How does a small protein get a grip on a helical surface where greasy and aromatic side chains lie interspersed with arginines, a glutamate and a histidine? It has to cover the nonpolar parts while leaving the polar groups either a partner or access to water. That is the problem posed by our target, a Gp6 domain containing protein from Caudoviricetes.

Here is the target's sequence: MAASDVDIVNMALGHIGDRANVSAISPSDGSAQADAAARVYAHIRDWLLERFPWKFALRRSTLAERSDITMGSWDHIYAEPNNCLRVIGILPSGYSSDDSVVDFDTETDETGQGLILTDAEDATARYVARITDPGKFTPGFTETFSWFLAASLAGPIVKGETGRTEALRCIQMASLAFASAAGLSANQAKRRLDHIPDFIAARGVVLDDENAKIIRS

And here is the 66-residue minibinder we start from: SDFLLRLLLDSDFSEEDEAELFIKFHGAIAANDKGSAIVSLKGSDYRLTWEIDADGNVSYTAEKIN

This is the structural model for those sequences.
Amino acid sequence: MAASDVDIVNMALGHIGDRANVSAISPSDGSAQADAAARVYAHIRDWLLERFPWKFALRRSTLAERSDITMGSWDHIYAEPNNCLRVIGILPSGYSSDDSVVDFDTETDETGQGLILTDAEDATARYVARITDPGKFTPGFTETFSWFLAASLAGPIVKGETGRTEALRCIQMASLAFASAAGLSANQAKRRLDHIPDFIAARGVVLDDENAKIIRS
Amino acid sequence: SDFLLRLLLDSDFSEEDEAELFIKFHGAIAANDKGSAIVSLKGSDYRLTWEIDADGNVSYTAEKIN
């Protein structure tokens, strides 16, 4: 379990064979390694969170209605929750299970703020939240994140053709870690519904053929 | 961040193309807190311009140049 952003960055540096240990990235300790990591850490974290409904990042929230806006085809318009990276599903008032999802759409208001459109009154959103505390990451997420971070650091740190080769290797390792971590999360979610993102399902089936029927079910 | 994700999701890119885009974009950002780079995607060239603010937020644009 990674306890800090520094621990994850040092894992990534280890993946590319760099012996440096950074002491801080927010703010950077002034090393080239910490500076490079600080530039990409938050962006890659949020990118990875958005690509799969990680259970540790799943939240549900009763939505706040935007009664100042009307859409002719939808009965209710809601504001997206704060820190929402991706809406997974909308549940009606008094839902009995997570399978009670209703139709929804998303739009953006004139100021760029996210909107959720649905017919459900007093709706609850299930969504992927931005998680910034590394102590809340699962080992599978942390491992995957460290490899994607390593891929990003290989060019600036290792440089040249060797850096390019290491970046490609790190992406391959990241894809394997992602497929493994997503399979564990998919197994835990199987009791409710199979909401596997298309990109992950395709990769998981290829990388984990003996478990494909479990994912499909 | 939003443009690159949409491009990957809305395009007929191979896994190799996605990996190359990921490495080029994030490697450039890791090297400098602002700048410009040309990325070739499916026979088209794009100028990626980025800037990282003091809080670590990345903003970027992409402009087709050929």

Every structure and binding effect that follows is computed, with nothing measured. In the starting model, the binder's second helix supplies most of the contacts. Its F22 sits against the target's I44, W47, F148 and I171, and its I23 against A167, L168 and I171. Farther along, binder residues H26, I29 and A30 cover the target's helix from A36 to I44.

The first mutant changes the binder in two places, A19I and H26W. With these, it is predicted to hold the target less firmly. Originally, A19 touches target I171, while H26 hydrogen-bonds to target H43 and nestles against I44 and S152. The mutant cannot be placed reliably. Both replacements are bulkier, so crowding is plausible, but we cannot tell which is responsible.

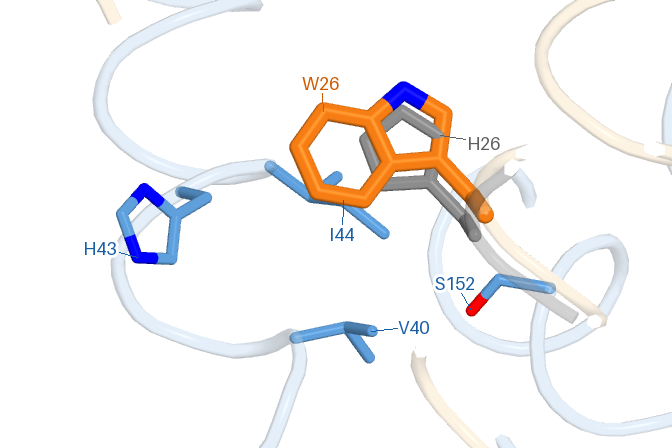
H26W beside target V40, H43, I44 and S152, with the old side chain in gray, the new one in orange and the target's residues in blue. These views use one predicted model apiece and draw its polar contacts as dashes; the discussion ignores those that don't recur across predictions.

Carrying H26E, the modelled complex appears far less stable than the starting design. No dependable binding geometry emerges to replace the histidine's contacts with target H43, I44 and S152. A carboxylate is costly to strip of water, and it may be a poor substitute for a compact ring in this partly nonpolar spot.

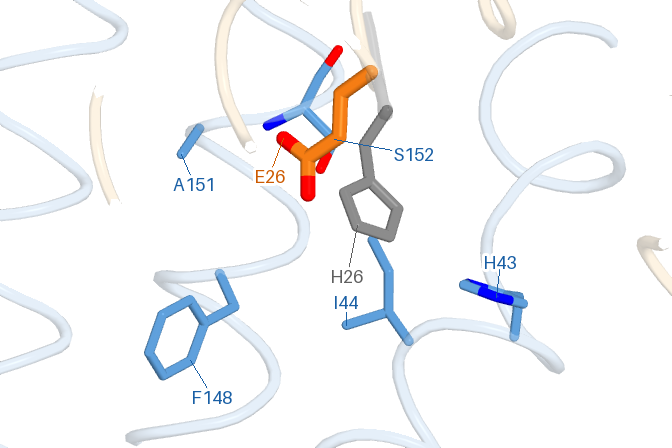
H26E, overlaid on the earlier design's pose, with target H43, I44, F148, A151 and S152.

Next we check F22H together with N32E in silico, and it looks like a major downgrade. F22 lies in the target's hydrophobic cluster around W47 and F148, whereas the loop residue N32 only grazes target R39. A smaller, polar ring probably serves that cluster poorly, though with paired changes and no trustworthy model of the mutant complex, that remains an inference.

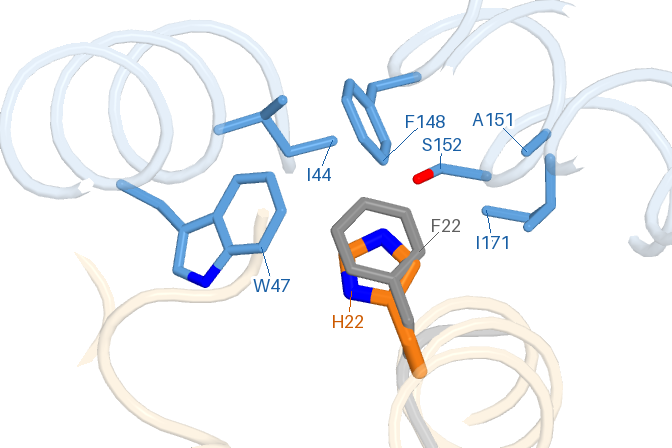
F22H, overlaid on the earlier design's pose, among target I44, W47, F148 and I171.

In terms of predicted binding, I29L is an improvement over the starting design. The isoleucine, on the second helix, rests against target R39 and V40; the leucine only brushes those residues and H43. The binder shifts, and its F22 loses contact with target I44. Lighter contacts do not explain a gain, although leucine generally suits a helix better than beta-branched isoleucine does. We carry I29L forward.

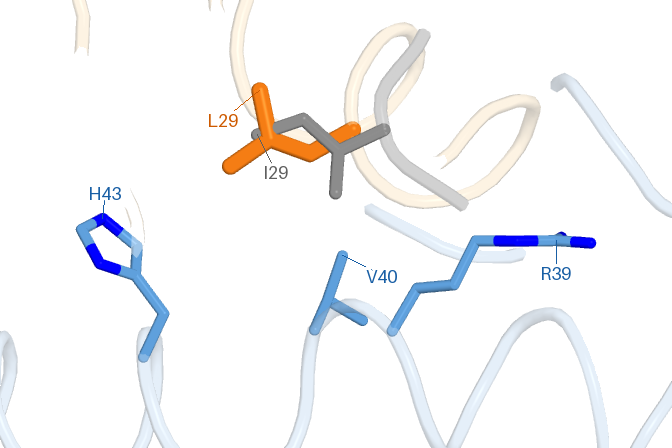
I29L next to target R39, V40 and H43.

Under L5W, in the first helix, computed binding is better than for the best design so far. Neither the leucine nor the tryptophan makes a persistent contact with the target at this stage. The binder does settle into a different position, but the contacts offer no direct explanation. L5W stays, alongside I29L.

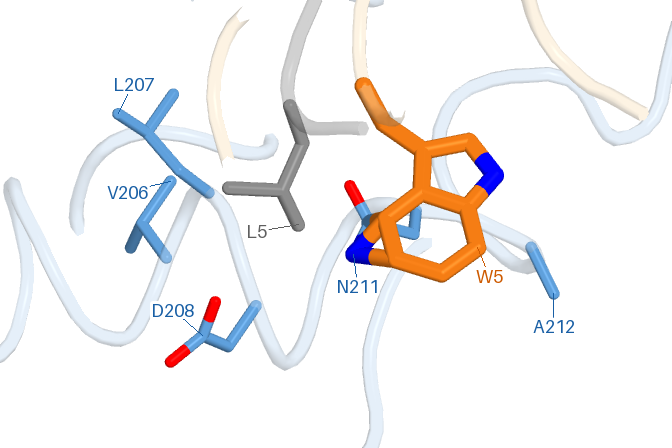
L5W, shown with target V206, L207, D208, N211 and A212.

With E15D and G27Q added, the binder is predicted to hold the target far more firmly. Loop position 15 has no lasting contact before or after. At position 27, a glycine that just reaches target S152 and P156 becomes a glutamine that lies against S152, G155 and P156 and hydrogen-bonds to the backbone of A151. An amide that fills space and satisfies a backbone group is an attractive explanation, but this mutant does not isolate it.

The whole binder also moves. Its W5 now meets target H43 and E50, hydrogen-bonding to the latter. Meanwhile, binder A19 leaves target I171, and target H43 loses both its packing with binder F25 and its hydrogen bond with binder H26. Both changes go into the best design so far.

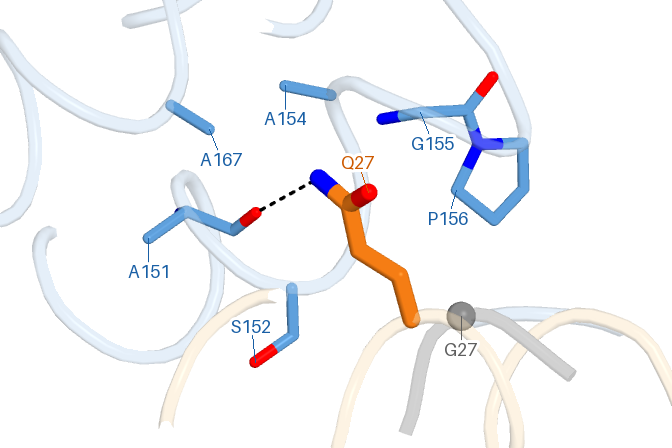
G27Q with target A151, S152, G155 and P156.

Carrying E20F and I52Y, the modelled complex appears about as stable as the best design so far. Binder position 20 trades a salt bridge with target R164 for packing against R164 and L168. On the second strand, the tyrosine keeps the isoleucine's contact with target R39 and adds a hydrogen bond to its backbone. As the binder shifts, its D33 also forms a salt bridge with R39. These gains may simply offset the lost charge pair, and neither change is kept.

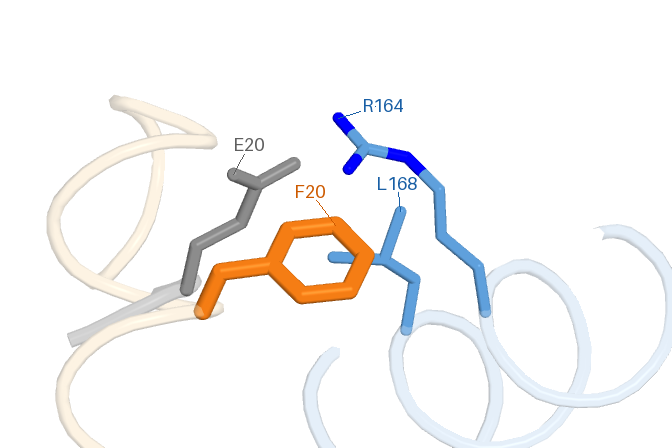
E20F beside target R164 and L168.

Checked in silico, L9E looks like a large downgrade. This leucine in the first helix lies across target W47, E50 and R51. Glutamate preserves the backbone hydrogen bond to R51 and finds a salt bridge with target R86, and binder H26 regains its bond to target H43. But the leucine's packing is gone, and binder L8 loses target W47 too. Apparently the new polar contacts cannot repay the loss of nonpolar cover.

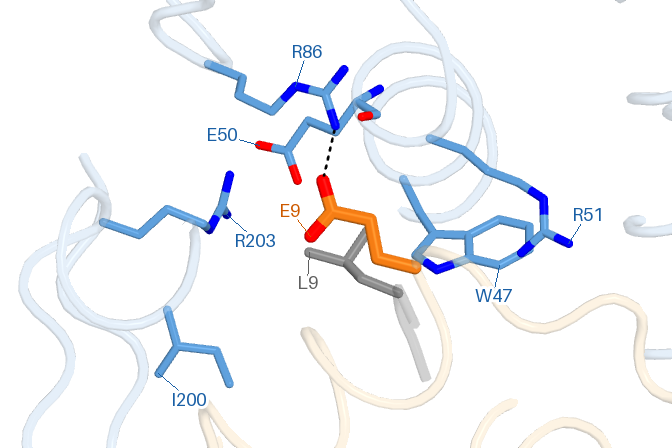
L9E with target W47, E50, R51 and R86.

For predicted binding, E18Q is a long step backward from the best design so far. Neither side chain at this second-helix position touches the target consistently. Yet the binder moves, its W5 loses both packing and hydrogen bonding with target E50, and its L8 loses a backbone hydrogen bond to target R51. The charge may help position the first helix indirectly, though the contacts do not show how.

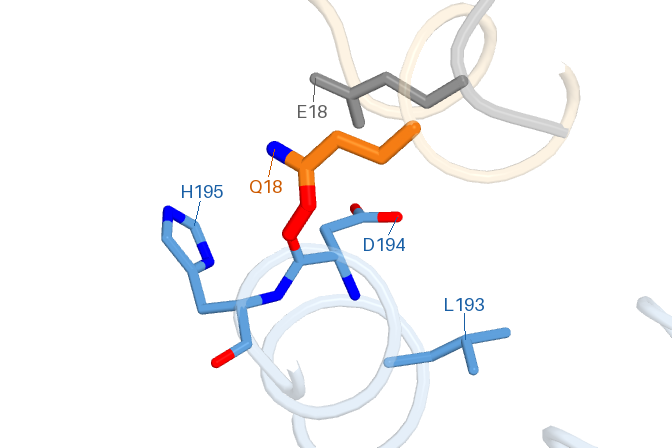
E18Q, shown with target L193, D194 and H195.

Under S11N, binding is expected to be far worse. Serine and asparagine in this loop both make a backbone hydrogen bond to target R51. Elsewhere, the repositioned binder exchanges the packing of its L8 against target W47 for a backbone hydrogen bond, while its F25 and H26 recover their earlier interactions with target H43. Poorer cover of W47 could matter, but these mixed effects do not clearly account for so large a loss.

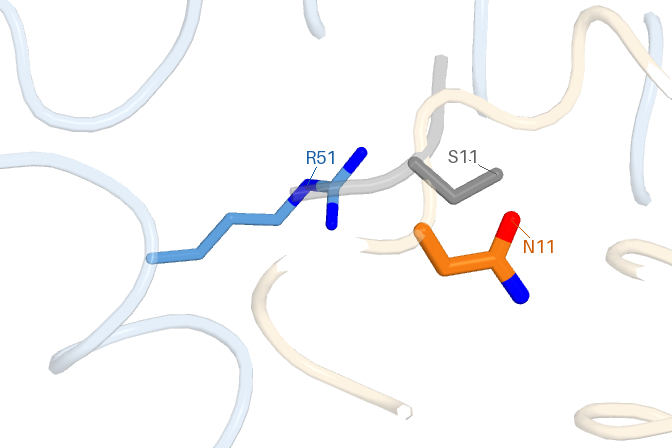
S11N next to target R51.

With W5I and L29N, the binder holds the target far less firmly in the prediction. Beforehand, W5 spans target H43, W47 and E50 and hydrogen-bonds to E50, while L29 now leans on H43. The mutant has no reliable placement. Isoleucine lacks the indole's broad face and hydrogen-bond donor, and asparagine is more polar and less helix-friendly than leucine, so either change could do the damage.

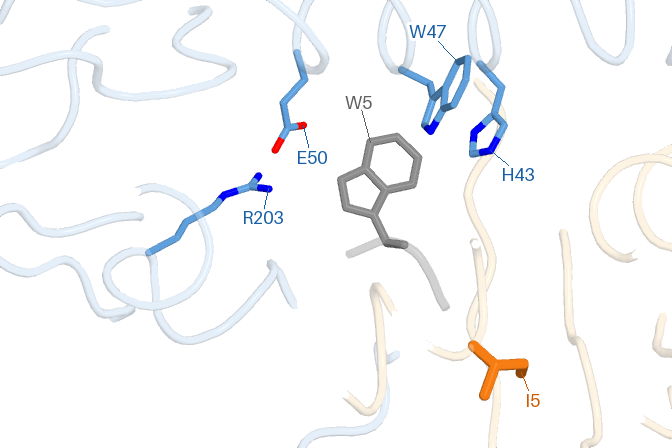
W5I, overlaid on the earlier design's pose, with target H43, W47, E50 and R203.

Carrying F25R, the computed complex appears far less stable than the best design so far. F25, on the second helix, only skims target H43, and the arginine mutant yields no convincing arrangement. So light a contact hardly explains the result. Perhaps the phenyl ring supports the binder's own fold.

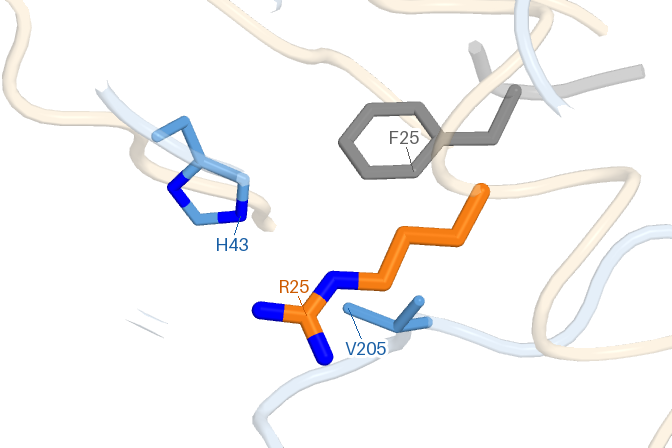
F25R with target H43 and V205.

We check F25D in silico, and it too looks like a severe downgrade. Again the glancing contact with target H43 gives way to a complex that cannot be modelled with confidence. Since opposite charges both fare badly, the likelier problem is replacing a large hydrophobic residue with a charged one of either sign.

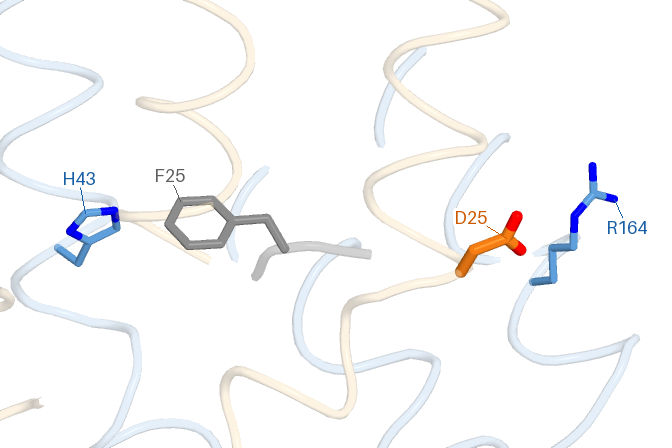
F25D, overlaid on the earlier design's pose, with target H43 and R164.

In terms of modelled binding, L9K is a step backward from the best design so far. The binder shifts, and lysine retains the contact with target E50 and the backbone hydrogen bond to R51, but loses the leucine's packing against W47 and R51. Its long aliphatic stem may stand in for leucine a little better than glutamate does. Both mutants at this position suggest a preference for a nonpolar side chain.

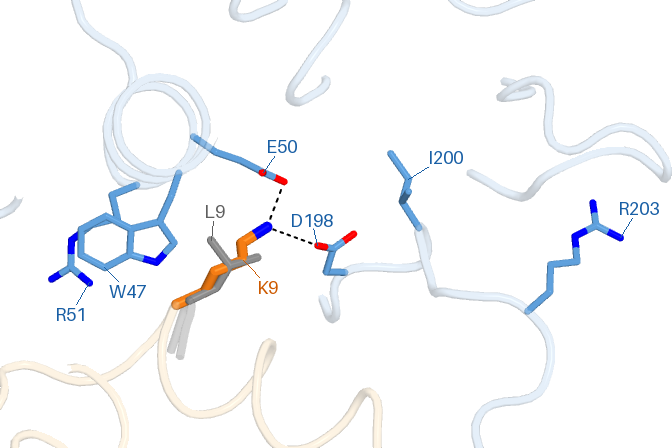
L9K beside target W47, E50 and R51.

Under T61E, predicted binding is essentially unaffected. This position on the binder's third strand makes no sustained contact with the target as either threonine or glutamate, which probably explains why a new charge is tolerated. The change is not kept.

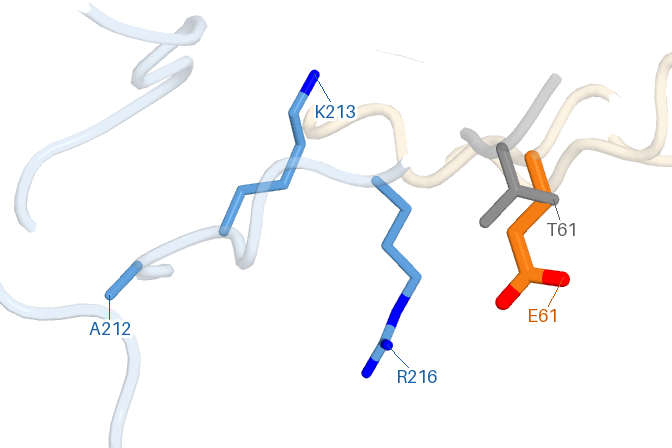
T61E, shown with target A212, K213 and R216.

With H26L and N32L, the binder is expected to hold the target far less firmly. In the best design so far, H26 fits against target I44 and S152 without its original hydrogen bond, and N32 lightly touches target R39. The mutant's position on the target is uncertain. Taken with the tryptophan and glutamate mutants, this suggests that histidine's particular size and polarity suit the site, although N32L may share the blame.

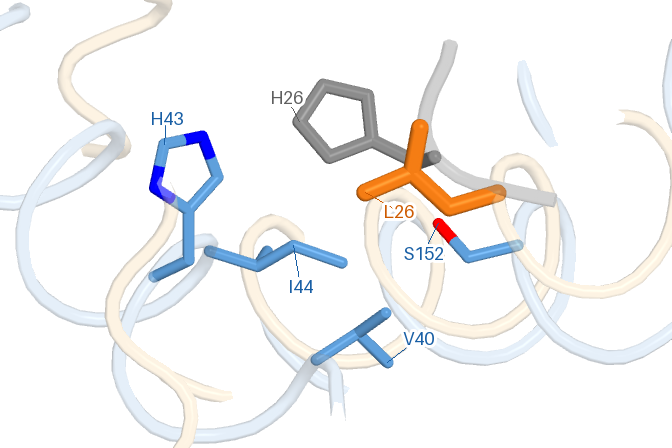
H26L, overlaid on the earlier design's pose, with target V40, H43, I44 and S152.

Carrying Q27F, the modelled complex appears far less stable than the best design so far. Glutamine tucks against target S152, G155 and P156 and bonds to the backbone of A151; with phenylalanine, no credible binding mode emerges. The ring cannot supply that hydrogen bond and may be too bulky and rigid so close to the target's main chain.

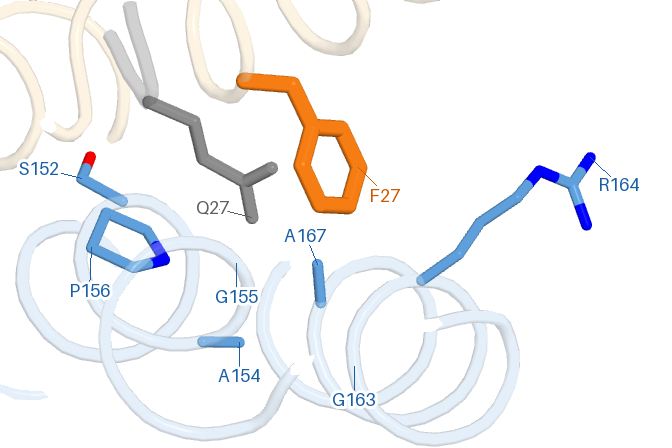
Q27F, overlaid on the earlier design's pose, with target S152, A154, G155 and P156.

That leaves the design carrying L5W, E15D, G27Q and I29L as the best overall. It is predicted to bind far better than the starting design, and its interface is modelled with confidence.

Here is its sequence: SDFLWRLLLDSDFSDEDEAELFIKFHQALAANDKGSAIVSLKGSDYRLTWEIDADGNVSYTAEKIN

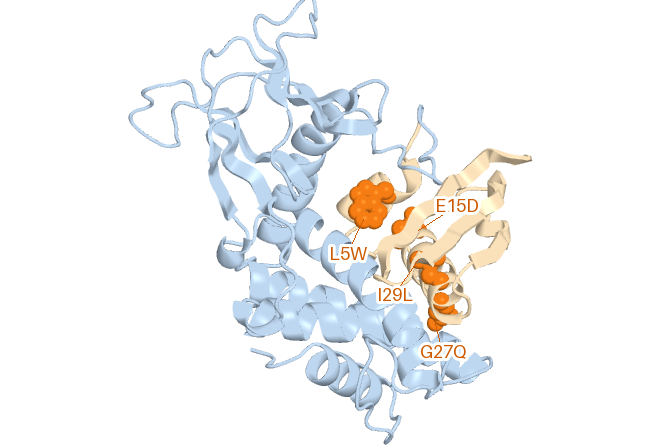
The whole final complex, with the target in pale blue, the binder in pale orange and the side chains that differ from the start as orange spheres.

So what does this target want from a binder? The predictions favor hydrophobic cover for the target's W47, F148 and I171, shared among binder L8, L9, F13, F22 and I23. They favor tryptophan at binder position 5, which in the final model both packs and hydrogen-bonds at target E50. Along the binder's second helix, they favor phenylalanine at 25, histidine at 26 against target I44 and S152, glutamine at 27 reaching the backbone of target A151, and leucine at 29 beside target H43. Backbone hydrogen bonds to target R39, R51 and S175 and a salt bridge from binder E20 to target R164 round out the interface, though that bridge appears exchangeable for other contacts.

The predictions disfavor charged side chains at binder positions 9 and 25, glutamate at 26 and phenylalanine at 27. They also favor leaving binder S11 and E18 alone, since even conservative changes there shift the binder at a large computed cost. And they give no reason to trade away nonpolar cover of target W47 for an extra hydrogen bond or salt bridge.